# Reshaping a minibinder for a bacterial DUF2442 protein

Our target is a bacterial DUF2442 domain-containing protein.

Target sequence: MGNPAWVVKKVIPRKDYTLLLTFEDGKQGVYDFRPNLSRPIFRKQQNIDFFMQAKAVYGSVVWPDDSDIAPEHLYEKSIRVAEF

Starting minibinder: SRVEEALKKFIDSGNYMLRHGLPPEQRRIYRKLRSDVLKAINELKDEEERKRYMELFDEIYKRIREEMKKLFGQ

Backbone model:
Amino acid sequence: MGNPAWVVKKVIPRKDYTLLLTFEDGKQGVYDFRPNLSRPIFRKQQNIDFFMQAKAVYGSVVWPDDSDIAPEHLYEKSIRVAEF
Amino acid sequence: SRVEEALKKFIDSGNYMLRHGLPPEQRRIYRKLRSDVLKAINELKDEEERKRYMELFDEIYKRIREEMKKLFGQ
């Protein structure tokens, strides 16, 4: 399987506005979404219930209105967590 | 070829957004077409051919992302 490392396989949104991410290469990281909340394209995510509906779709993190965030950005900026 | 057809659709979708903006529906089409390219590449039986197409895809995708950042700030 030769997918790029940045492909998001799993996302768990959390009520503190973080995303727990698992990537194709096995990296597990936490991404702080809060800086994005001031961007107009993410206005709906200011509602925590909407933010919590994030899903991994086609290797990206996507919300029900089809807004998304670049998976390479998530890969680069997420803080690696201790392996479990 | 199937990879080349998938890649053309992906490129066309990226170029459309560079011209017209990033509405959610177009972003959805784009991410699906990106996934289609990866699937087509991974179905190739020849390992060297898979590697060459993956490198080509990576370069094209990088270029589109860079242009989107310049035009829209992501």
């Amino acid at each position: 399987m030769g997918n790029p490392a940045w492909v998001v396989k799993k996302v768990i949104p959390r009520k503190d506005y973080t995303l727990l991410l698992t990537f194709e290469d096995g990296k597990q990281g936490v991404y702080d979404f809060r800086p994005n909340l001031s961007r107009p394209i993410f206005r709906k995510q200011q509602n925590i219930d909407f933010f919590m509906q994030a899903k991994a779709v086609y290797g990206s993190v996507v919300w029900p209105d089809d807004s998304d965030i670049a998976p390479e950005h998530l890969y680069e900026k997420s803080i690696r967590v201790a392996e479990f | 070829s199937r990879v080349e057809e998938a890649l053309k659709k992906f490129i066309d979708s990226g170029n459309y957004m560079l011209r017209h903006g990033l509405p959610p529906e177009q972003r959805r089409i784009y991410r699906k077409l990106r996934s289609d390219v990866l699937k087509a590449i991974n179905e190739l039986k020849d390992e060297e051919e898979r590697k060459r197409y993956m490198e080509l895809f990576d370069e094209i995708y990088k270029r589109i992302r860079e242009e989107m950042k310049k035009l829209f700030g992501q």

All the structures and binding effects here are computed estimates that would need confirming by experiment.

## 1. Arginine 27 to glutamine

We begin by changing the binder's arginine 27 to glutamine. Computed against the starting sequence, our working design for now, this is strongly negative for binding.

Arg27, in the binder's second helix, forms a salt bridge with the target's Asp68 and a hydrogen bond to its backbone. With glutamine, the binder cannot be placed reliably on the target. Glutamine is shorter and neutral, so lost reach and lost charge are both plausible causes. We keep the arginine.

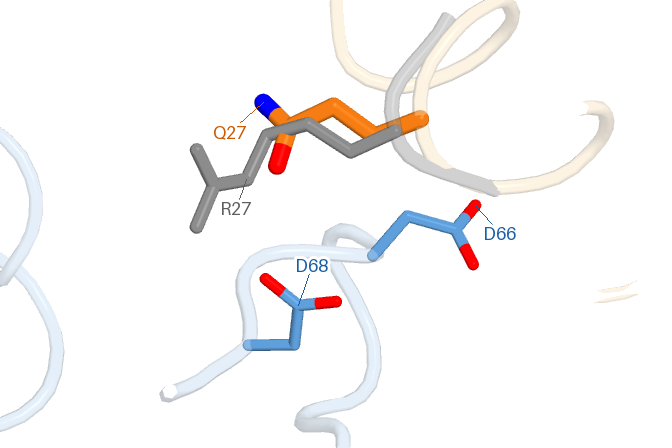
Arginine 27 to glutamine, with the old side chain in gray, the new one in orange, and target residues Asp66 and Asp68 in blue. Throughout, dashed lines are the polar contacts of just the one model drawn; the text counts only contacts that most of the models share.

## 2. Arginine 65 to lysine

Relative to the working design, changing arginine 65 to lysine is predicted to strongly disfavor complex formation.

Arg65, in the binder's third helix, lies against the target's Glu72 and forms a salt bridge with it. Lysine does the same, so the local contacts don't explain the drop. Elsewhere, binder Asn42 gains contact with target Gly2, while target Asp68 loses its backbone hydrogen bond from binder Arg27 and its packing with binder Arg31. We set lysine aside.

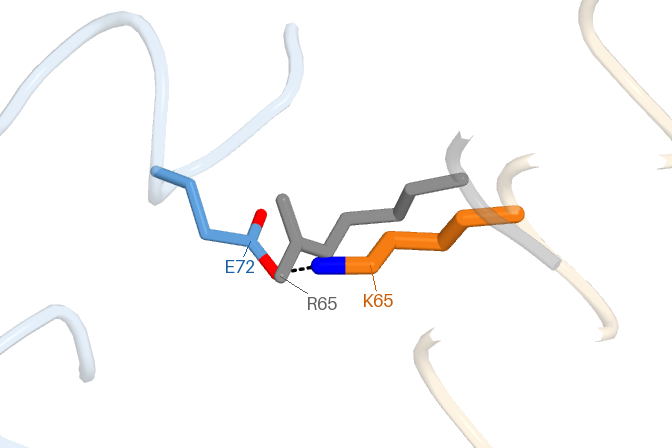
Arginine 65 to lysine, beside target Glu72.

## 3. Replacements at 31, 34 and 57

After we change arginine 31 to histidine, arginine 34 to valine and phenylalanine 57 to isoleucine, the predicted affinity is much lower.

Consider what these second-helix arginines do. Binder Arg31 forms salt bridges with the target's Asp66 and Asp68. Binder Arg34 rests against the target's Trp6 and hydrogen-bonds to its Ser60 and the backbone of its Tyr58. Binder Phe57 only grazes the target. No dependable complex emerges; I suspect the lost arginines, though we can't separate the replacements here. None is kept.

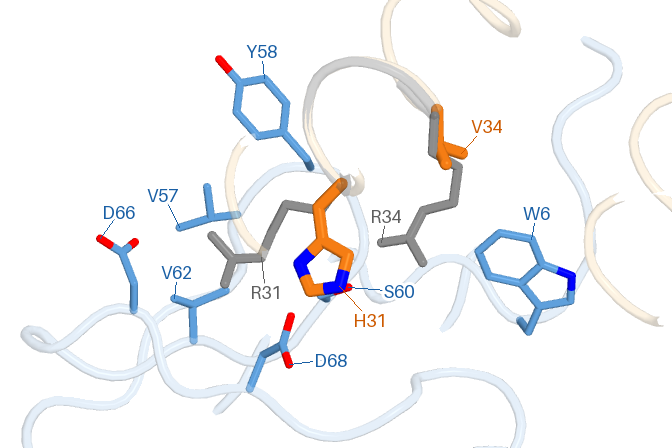
Arginine 31 to histidine and arginine 34 to valine, laid onto the earlier design's pose, with target residues including Trp6, Tyr58, Asp66 and Asp68.

## 4. Arginine 31 to tryptophan

Now take arginine 31 to tryptophan, alone. Computed against the working design, it is strongly negative for binding.

Besides its salt bridges, binder Arg31 hydrogen-bonds to the backbone of target Asp66 and nestles against target Tyr58, Val62 and Asp68. Tryptophan offers plenty of surface, but its ring is rigid and uncharged, and the binder finds no convincing position. This acidic patch appears to need a flexible, positive partner, so Arg31 stays.

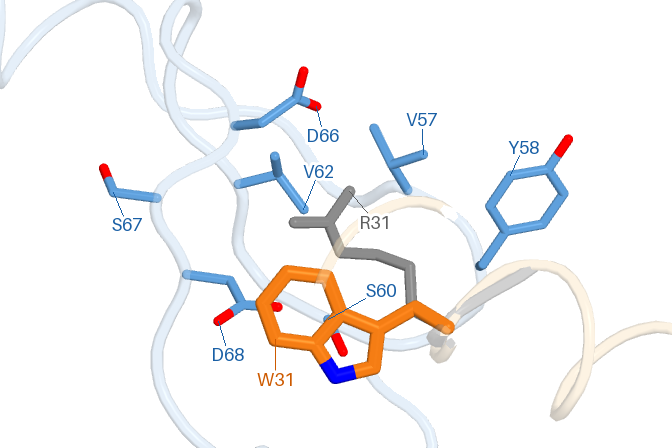
Arginine 31 to tryptophan, laid onto the earlier design's pose, with target residues including Tyr58, Val62, Asp66 and Asp68.

## 5. Arginine 34 to proline

Relative to the working design, changing arginine 34 to proline is expected to heavily disfavor complex formation.

Proline cannot donate the hydrogen bonds that arginine makes to target Ser60 and the Tyr58 backbone, and it has little reach toward target Trp6. It may also distort the binder's second helix. The modelled complex is too uncertain to tell us which matters more, and we discard the replacement.

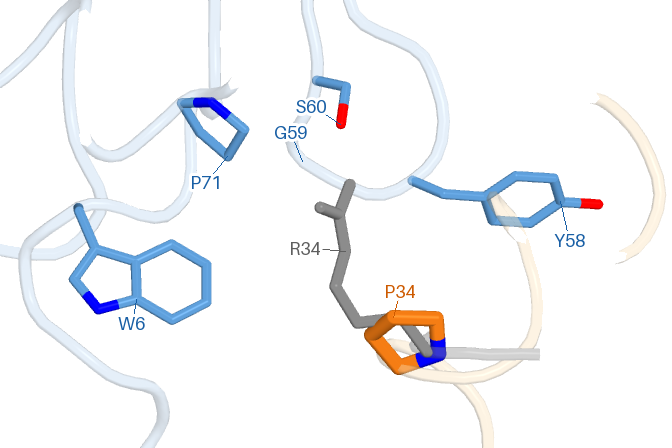
Arginine 34 to proline, near target Trp6, Tyr58, Gly59, Ser60 and Pro71.

## 6. Replacements at 35, 63 and 65

After we change serine 35 to aspartate, arginine 63 to lysine and arginine 65 to lysine, the computed affinity is far lower.

Binder Ser35 sits against target Tyr58, while binder Arg63 has no lasting contact. The variant gives no trustworthy arrangement to inspect. An aspartate might be unwelcome facing this acidic surface, but Lys65 already causes a large predicted loss alone, so we can't blame either companion. The working design stands.

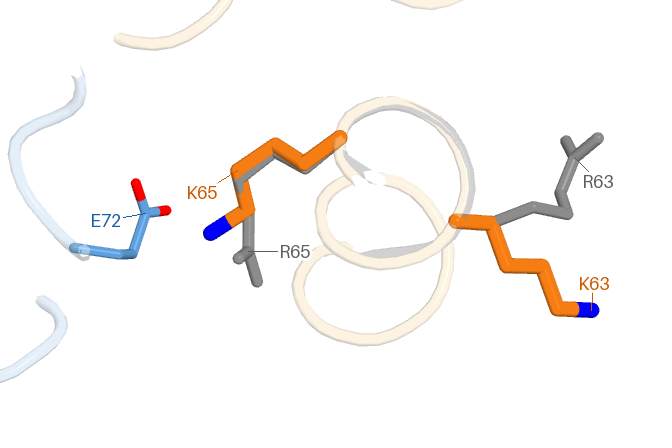
Arginine 65 to lysine and arginine 63 to lysine, laid onto the earlier design's pose, with target Glu72.

## 7. Replacements at 5, 34 and 65

Next come glutamate 5 to arginine, arginine 34 to methionine and arginine 65 to lysine. Against the working design, their computed effect on binding is strongly negative.

Glu5, in the binder's first helix, has no regular partner on the target. Methionine keeps much of arginine's length but can't donate its hydrogen bonds. Again the placement is uncertain, and again Lys65 clouds the interpretation. We carry nothing forward.

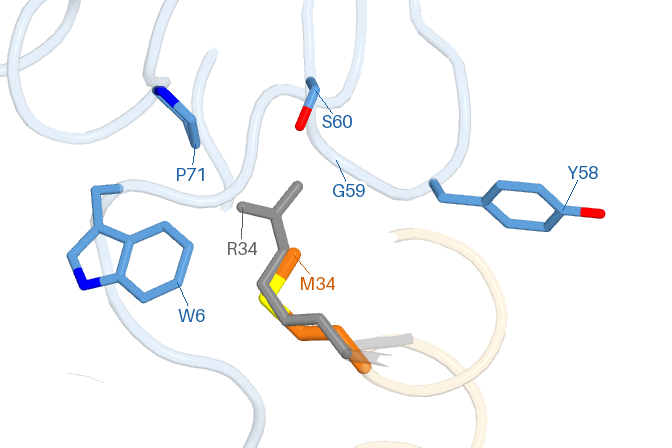
Arginine 34 to methionine, near target Trp6, Tyr58, Gly59, Ser60 and Pro71.

## 8. Replacements at 49, 72 and 74

Here we change glutamate 49 to leucine, phenylalanine 72 to tyrosine and glutamine 74 to tyrosine. Relative to the working design, this is predicted to favor complex formation.

Binder positions 49 and 72, in the third helix, make no persistent target contact before or after. At the binder's tail, Gln74 only brushes target Arg39 and Ile41, whereas Tyr74 lies against target Asp68 and hydrogen-bonds to it. The backbone of binder Gly73 also gains a hydrogen bond to target Arg39. A better-anchored tail is a tempting explanation, but the credit belongs to the set, which becomes our working design.

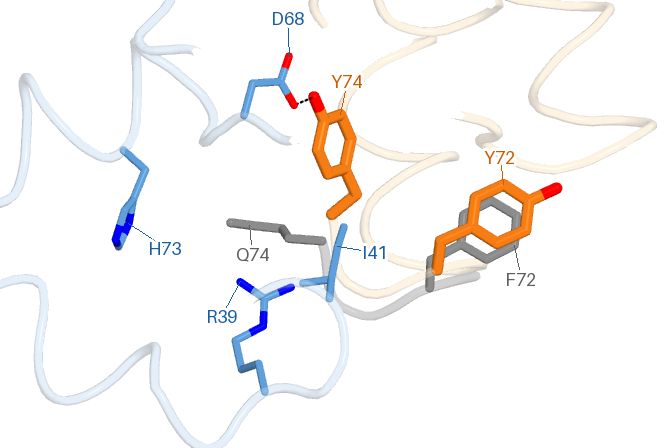
Glutamine 74 to tyrosine and phenylalanine 72 to tyrosine, with target Arg39, Ile41, Asp68 and His73.

## 9. Aspartate 58 to leucine

After we change the binder's aspartate 58 to leucine, the predicted affinity is higher.

From the third helix, aspartate hardly reaches the target's Pro4, while leucine settles against it. Proline's ring is nonpolar, so a hydrocarbon neighbor makes chemical sense. Removing a negative charge from that neighborhood may help too. Leu58 joins the working design.

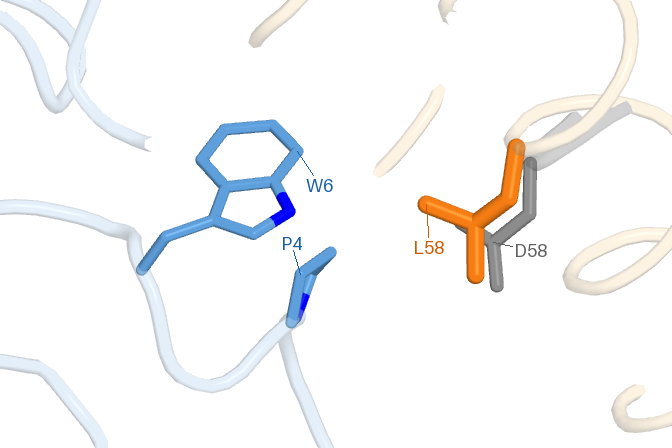
Aspartate 58 to leucine, beside target Pro4 and Trp6.

## 10. Replacements at 28, 34 and 74

Now we combine arginine 28 to leucine, arginine 34 to methionine and tyrosine 74 to glutamine. Computed against the working design, the result is negative for binding.

Leu28, in the binder's second helix, keeps contact with target Asp66 and adds target Tyr58 and Val62. Binder Met34 meets target Trp6 and Gly59, but without arginine's hydrogen bonds, and the tail lets go of target Asp68. Binder Arg31 also loses its salt bridge and hydrogen bond to target Asp66, and its contact with target Val62. The new nonpolar contacts apparently don't repay those losses, so we keep none of this.

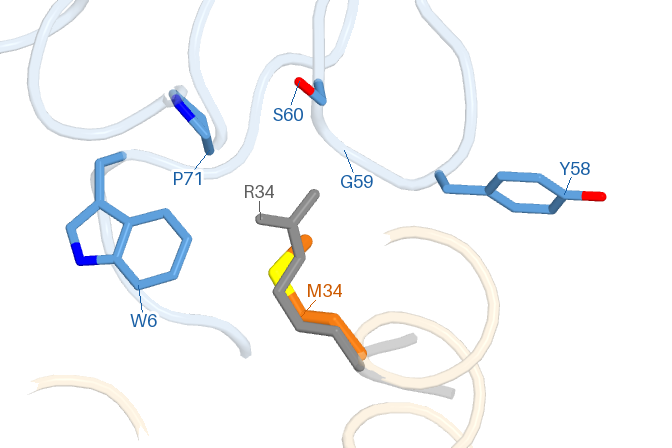
Arginine 34 to methionine, with target Trp6, Tyr58, Gly59, Ser60 and Pro71.

## 11. Replacements at 31, 42 and 65

This design changes arginine 31 to proline, asparagine 42 to glutamine and arginine 65 to tyrosine. Relative to the working design, it is predicted to strongly disfavor complex formation.

Beforehand, binder Asn42 touches target Gly2 and hydrogen-bonds to target Asn3, and binder Arg65 pairs with target Glu72. Afterward, we have no reliable structure. Proline is my main suspect, since it removes Arg31's salt bridges and may bend the helix, but it isn't isolated. The working design is unchanged.

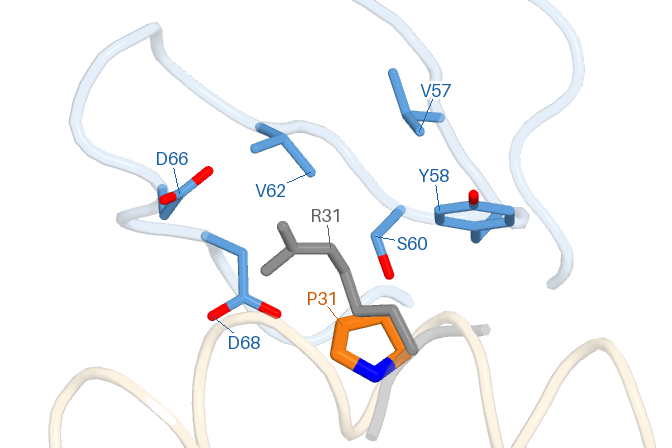
Arginine 31 to proline, with target residues including Tyr58, Val62, Asp66 and Asp68.

## 12. Tyrosine 74 to asparagine

After we change tyrosine 74 to asparagine, the modelled affinity is about the same.

Asparagine gives up tyrosine's hydrogen bond and packing with target Asp68, and only skims target Arg39 and Ile41. That should make us cautious about design 8: the tyrosine's attractive contacts seem dispensable, and may not explain that gain. With no advantage in switching, we retain Tyr74.

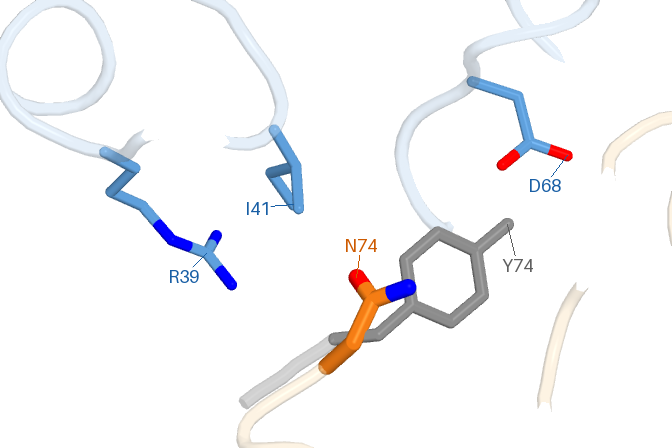
Tyrosine 74 to asparagine, near target Arg39, Ile41 and Asp68.

## 13. Replacements at 27, 54 and 74

Take arginine 27 to lysine, methionine 54 to phenylalanine and tyrosine 74 to phenylalanine. Computed against the working design, these are strongly negative for binding.

Met54, in the binder's third helix, rests against target Pro4, where a stiff ring might fit poorly. The other replacements alter side chains that engage target Asp68. Since position 74 tolerates asparagine, I lean toward 27 or 54 as the cause, but there is no credible complex to check. We drop all three.

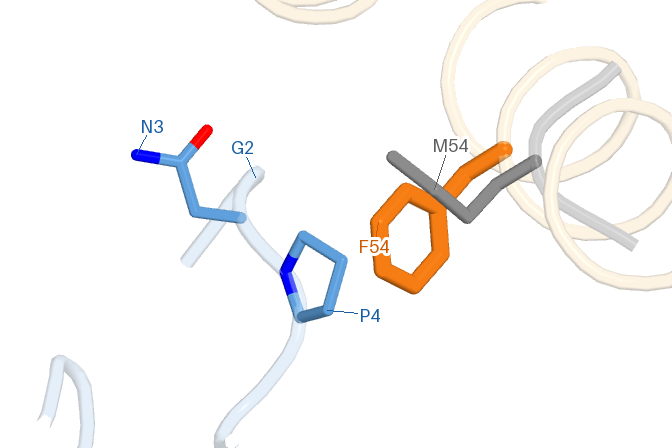
Methionine 54 to phenylalanine, beside target Gly2, Asn3 and Pro4.

## 14. Arginine 34 to alanine

Relative to the working design, changing arginine 34 to alanine is computed to strongly disfavor complex formation.

The contacts with target Trp6, Tyr58 and Ser60 disappear from this position, and alanine makes no stable substitutes. This tells us more than proline does. Alanine is comfortable in a helix, so the loss points to the arginine side chain itself. Arg34 stays.

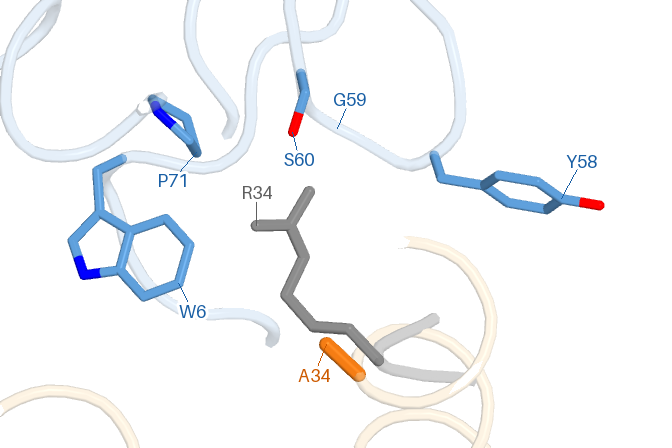
Arginine 34 to alanine, near target Trp6, Tyr58, Gly59, Ser60 and Pro71.

## 15. Replacements at 28, 73 and 74

After we change arginine 28 to leucine, glycine 73 to phenylalanine and tyrosine 74 to glutamine, the expected affinity is much lower.

Binder position 28 trades contact with target Asp66 for target Tyr58. In the binder's tail, Phe73 loses glycine's backbone hydrogen bond to target Arg39, perhaps because that bond needs glycine's flexibility, and Gln74 has no steady partner. Binder Arg31 again loses its hydrogen bond to the backbone of target Asp66. Any of these could contribute, and we keep the working design.

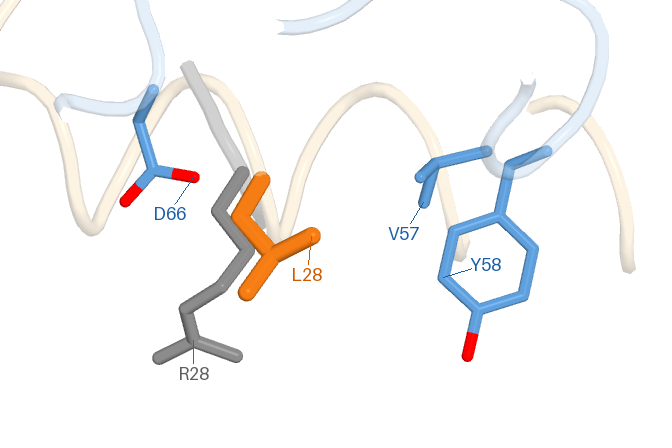
Arginine 28 to leucine, with target Val57, Tyr58 and Asp66.

## 16. Replacements at 27, 28 and 74

Now we change arginine 27 to lysine, arginine 28 to lysine and tyrosine 74 to methionine. Against the working design, the computed effect on binding is strongly negative.

Binder Lys27 still forms a salt bridge with target Asp68, and binder Lys28 still touches target Asp66, while the methionine disengages. Notice that binder Arg31 loses its hydrogen bond to the target backbone, as in both other designs that replace Arg28. Positive charge alone may be insufficient here; arginine's shape may help organize its neighbors. We adopt none of these.

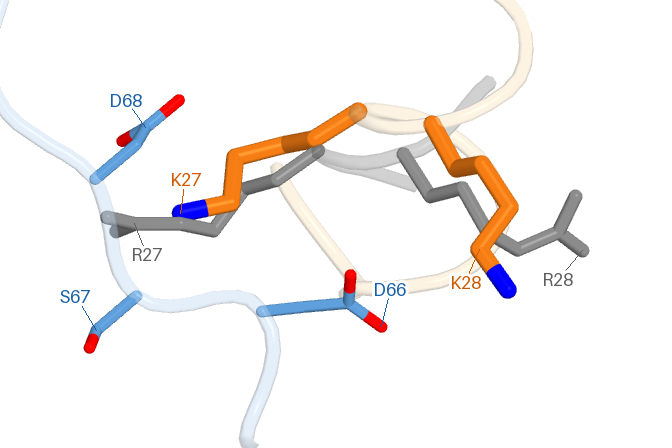
Arginine 27 to lysine and arginine 28 to lysine, with target Asp66, Ser67 and Asp68.

## 17. Leucine 58 to valine

Relative to the working design, changing leucine 58 to valine seems to leave predicted complex formation about the same.

The shorter valine makes only glancing contact with target Pro4, and binder Asn42 loses touch with target Gly2. So perhaps design 9 owes more to exchanging aspartate for something nonpolar than to leucine's snug fit. We stay with leucine.

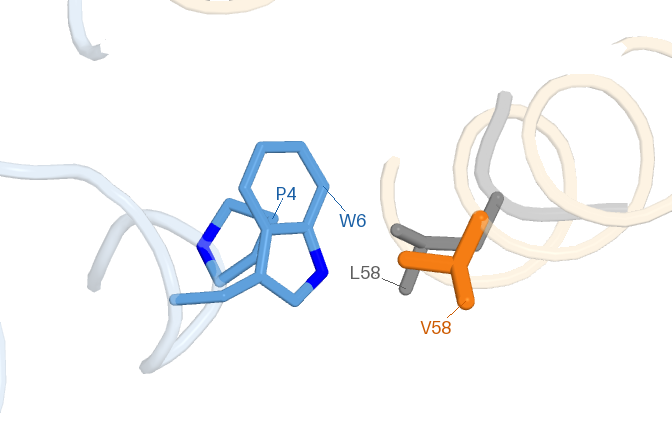
Leucine 58 to valine, beside target Pro4 and Trp6.

## 18. Arginine 65 to alanine

After we change arginine 65 to alanine, the predicted affinity is higher.

Alanine gives up the salt bridge with target Glu72 and scarcely reaches that residue, while binder Tyr74 gains contact with target Ile69. Recall that lysine, in the starting background, keeps the bridge and fares far worse. The bridge therefore looks like a poor guide. A small side chain may let this end of the binder settle differently, though the contacts don't establish that. We keep Ala65.

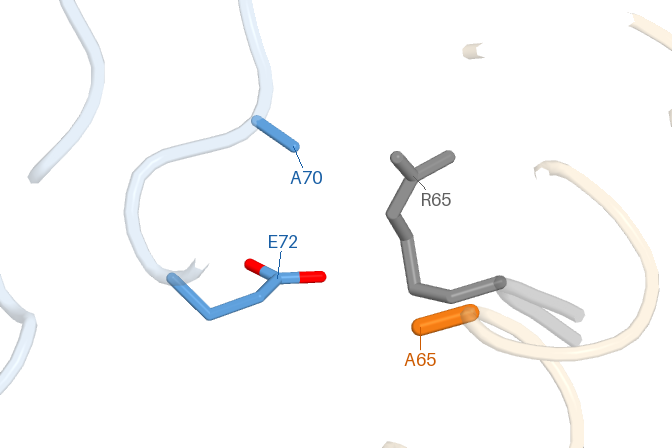
Arginine 65 to alanine, near target Ala70 and Glu72.

## What this target wants

The best design overall is design 18: SRVEEALKKFIDSGNYMLRHGLPPEQRRIYRKLRSDVLKAINELKDEELRKRYMELFLEIYKRIAEEMKKLYGY

It carries glutamate 49 to leucine, aspartate 58 to leucine, arginine 65 to alanine, phenylalanine 72 to tyrosine and glutamine 74 to tyrosine. Its predicted binding is far better than the starting design's, and its interface is modelled with confidence.

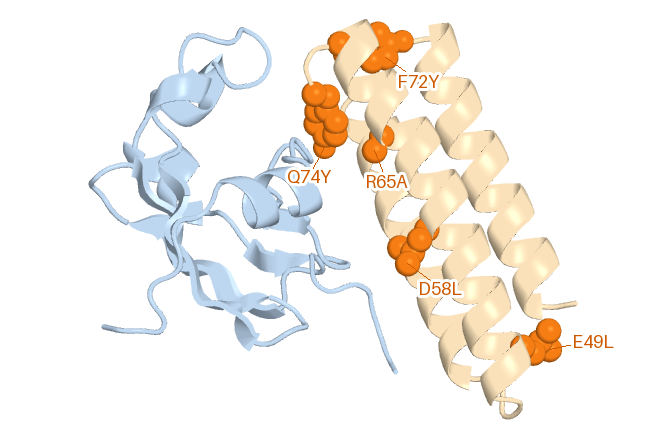
The whole final complex, with the target in pale blue, the binder in pale orange, and side chains that differ from the start as orange spheres.

Above all, the predictions favor arginines on the binder's second helix. Arg27 and Arg31 engage the target's acidic Asp66 and Asp68 loop, with binder Arg28 probably supporting them. Binder Arg34 combines packing against target Trp6 with hydrogen bonds to target Tyr58 and Ser60.

Around that core, they favor nonpolar leucine or valine at binder position 58, facing target Pro4 alongside binder Leu38 and Met54, and a small alanine at 65. Binder Tyr61 retains its contacts with target Trp6 and Glu72, though no design tests it. In the binder's tail, Gly73 seems worth keeping, while position 74 accepts tyrosine or asparagine.

The predictions argue against replacing the core arginines with neutral side chains, especially proline, and against assuming that lysine can stand in for arginine. They also suggest testing a contact before protecting it: on this target, a design can keep a salt bridge and lose predicted affinity, or give it up and gain.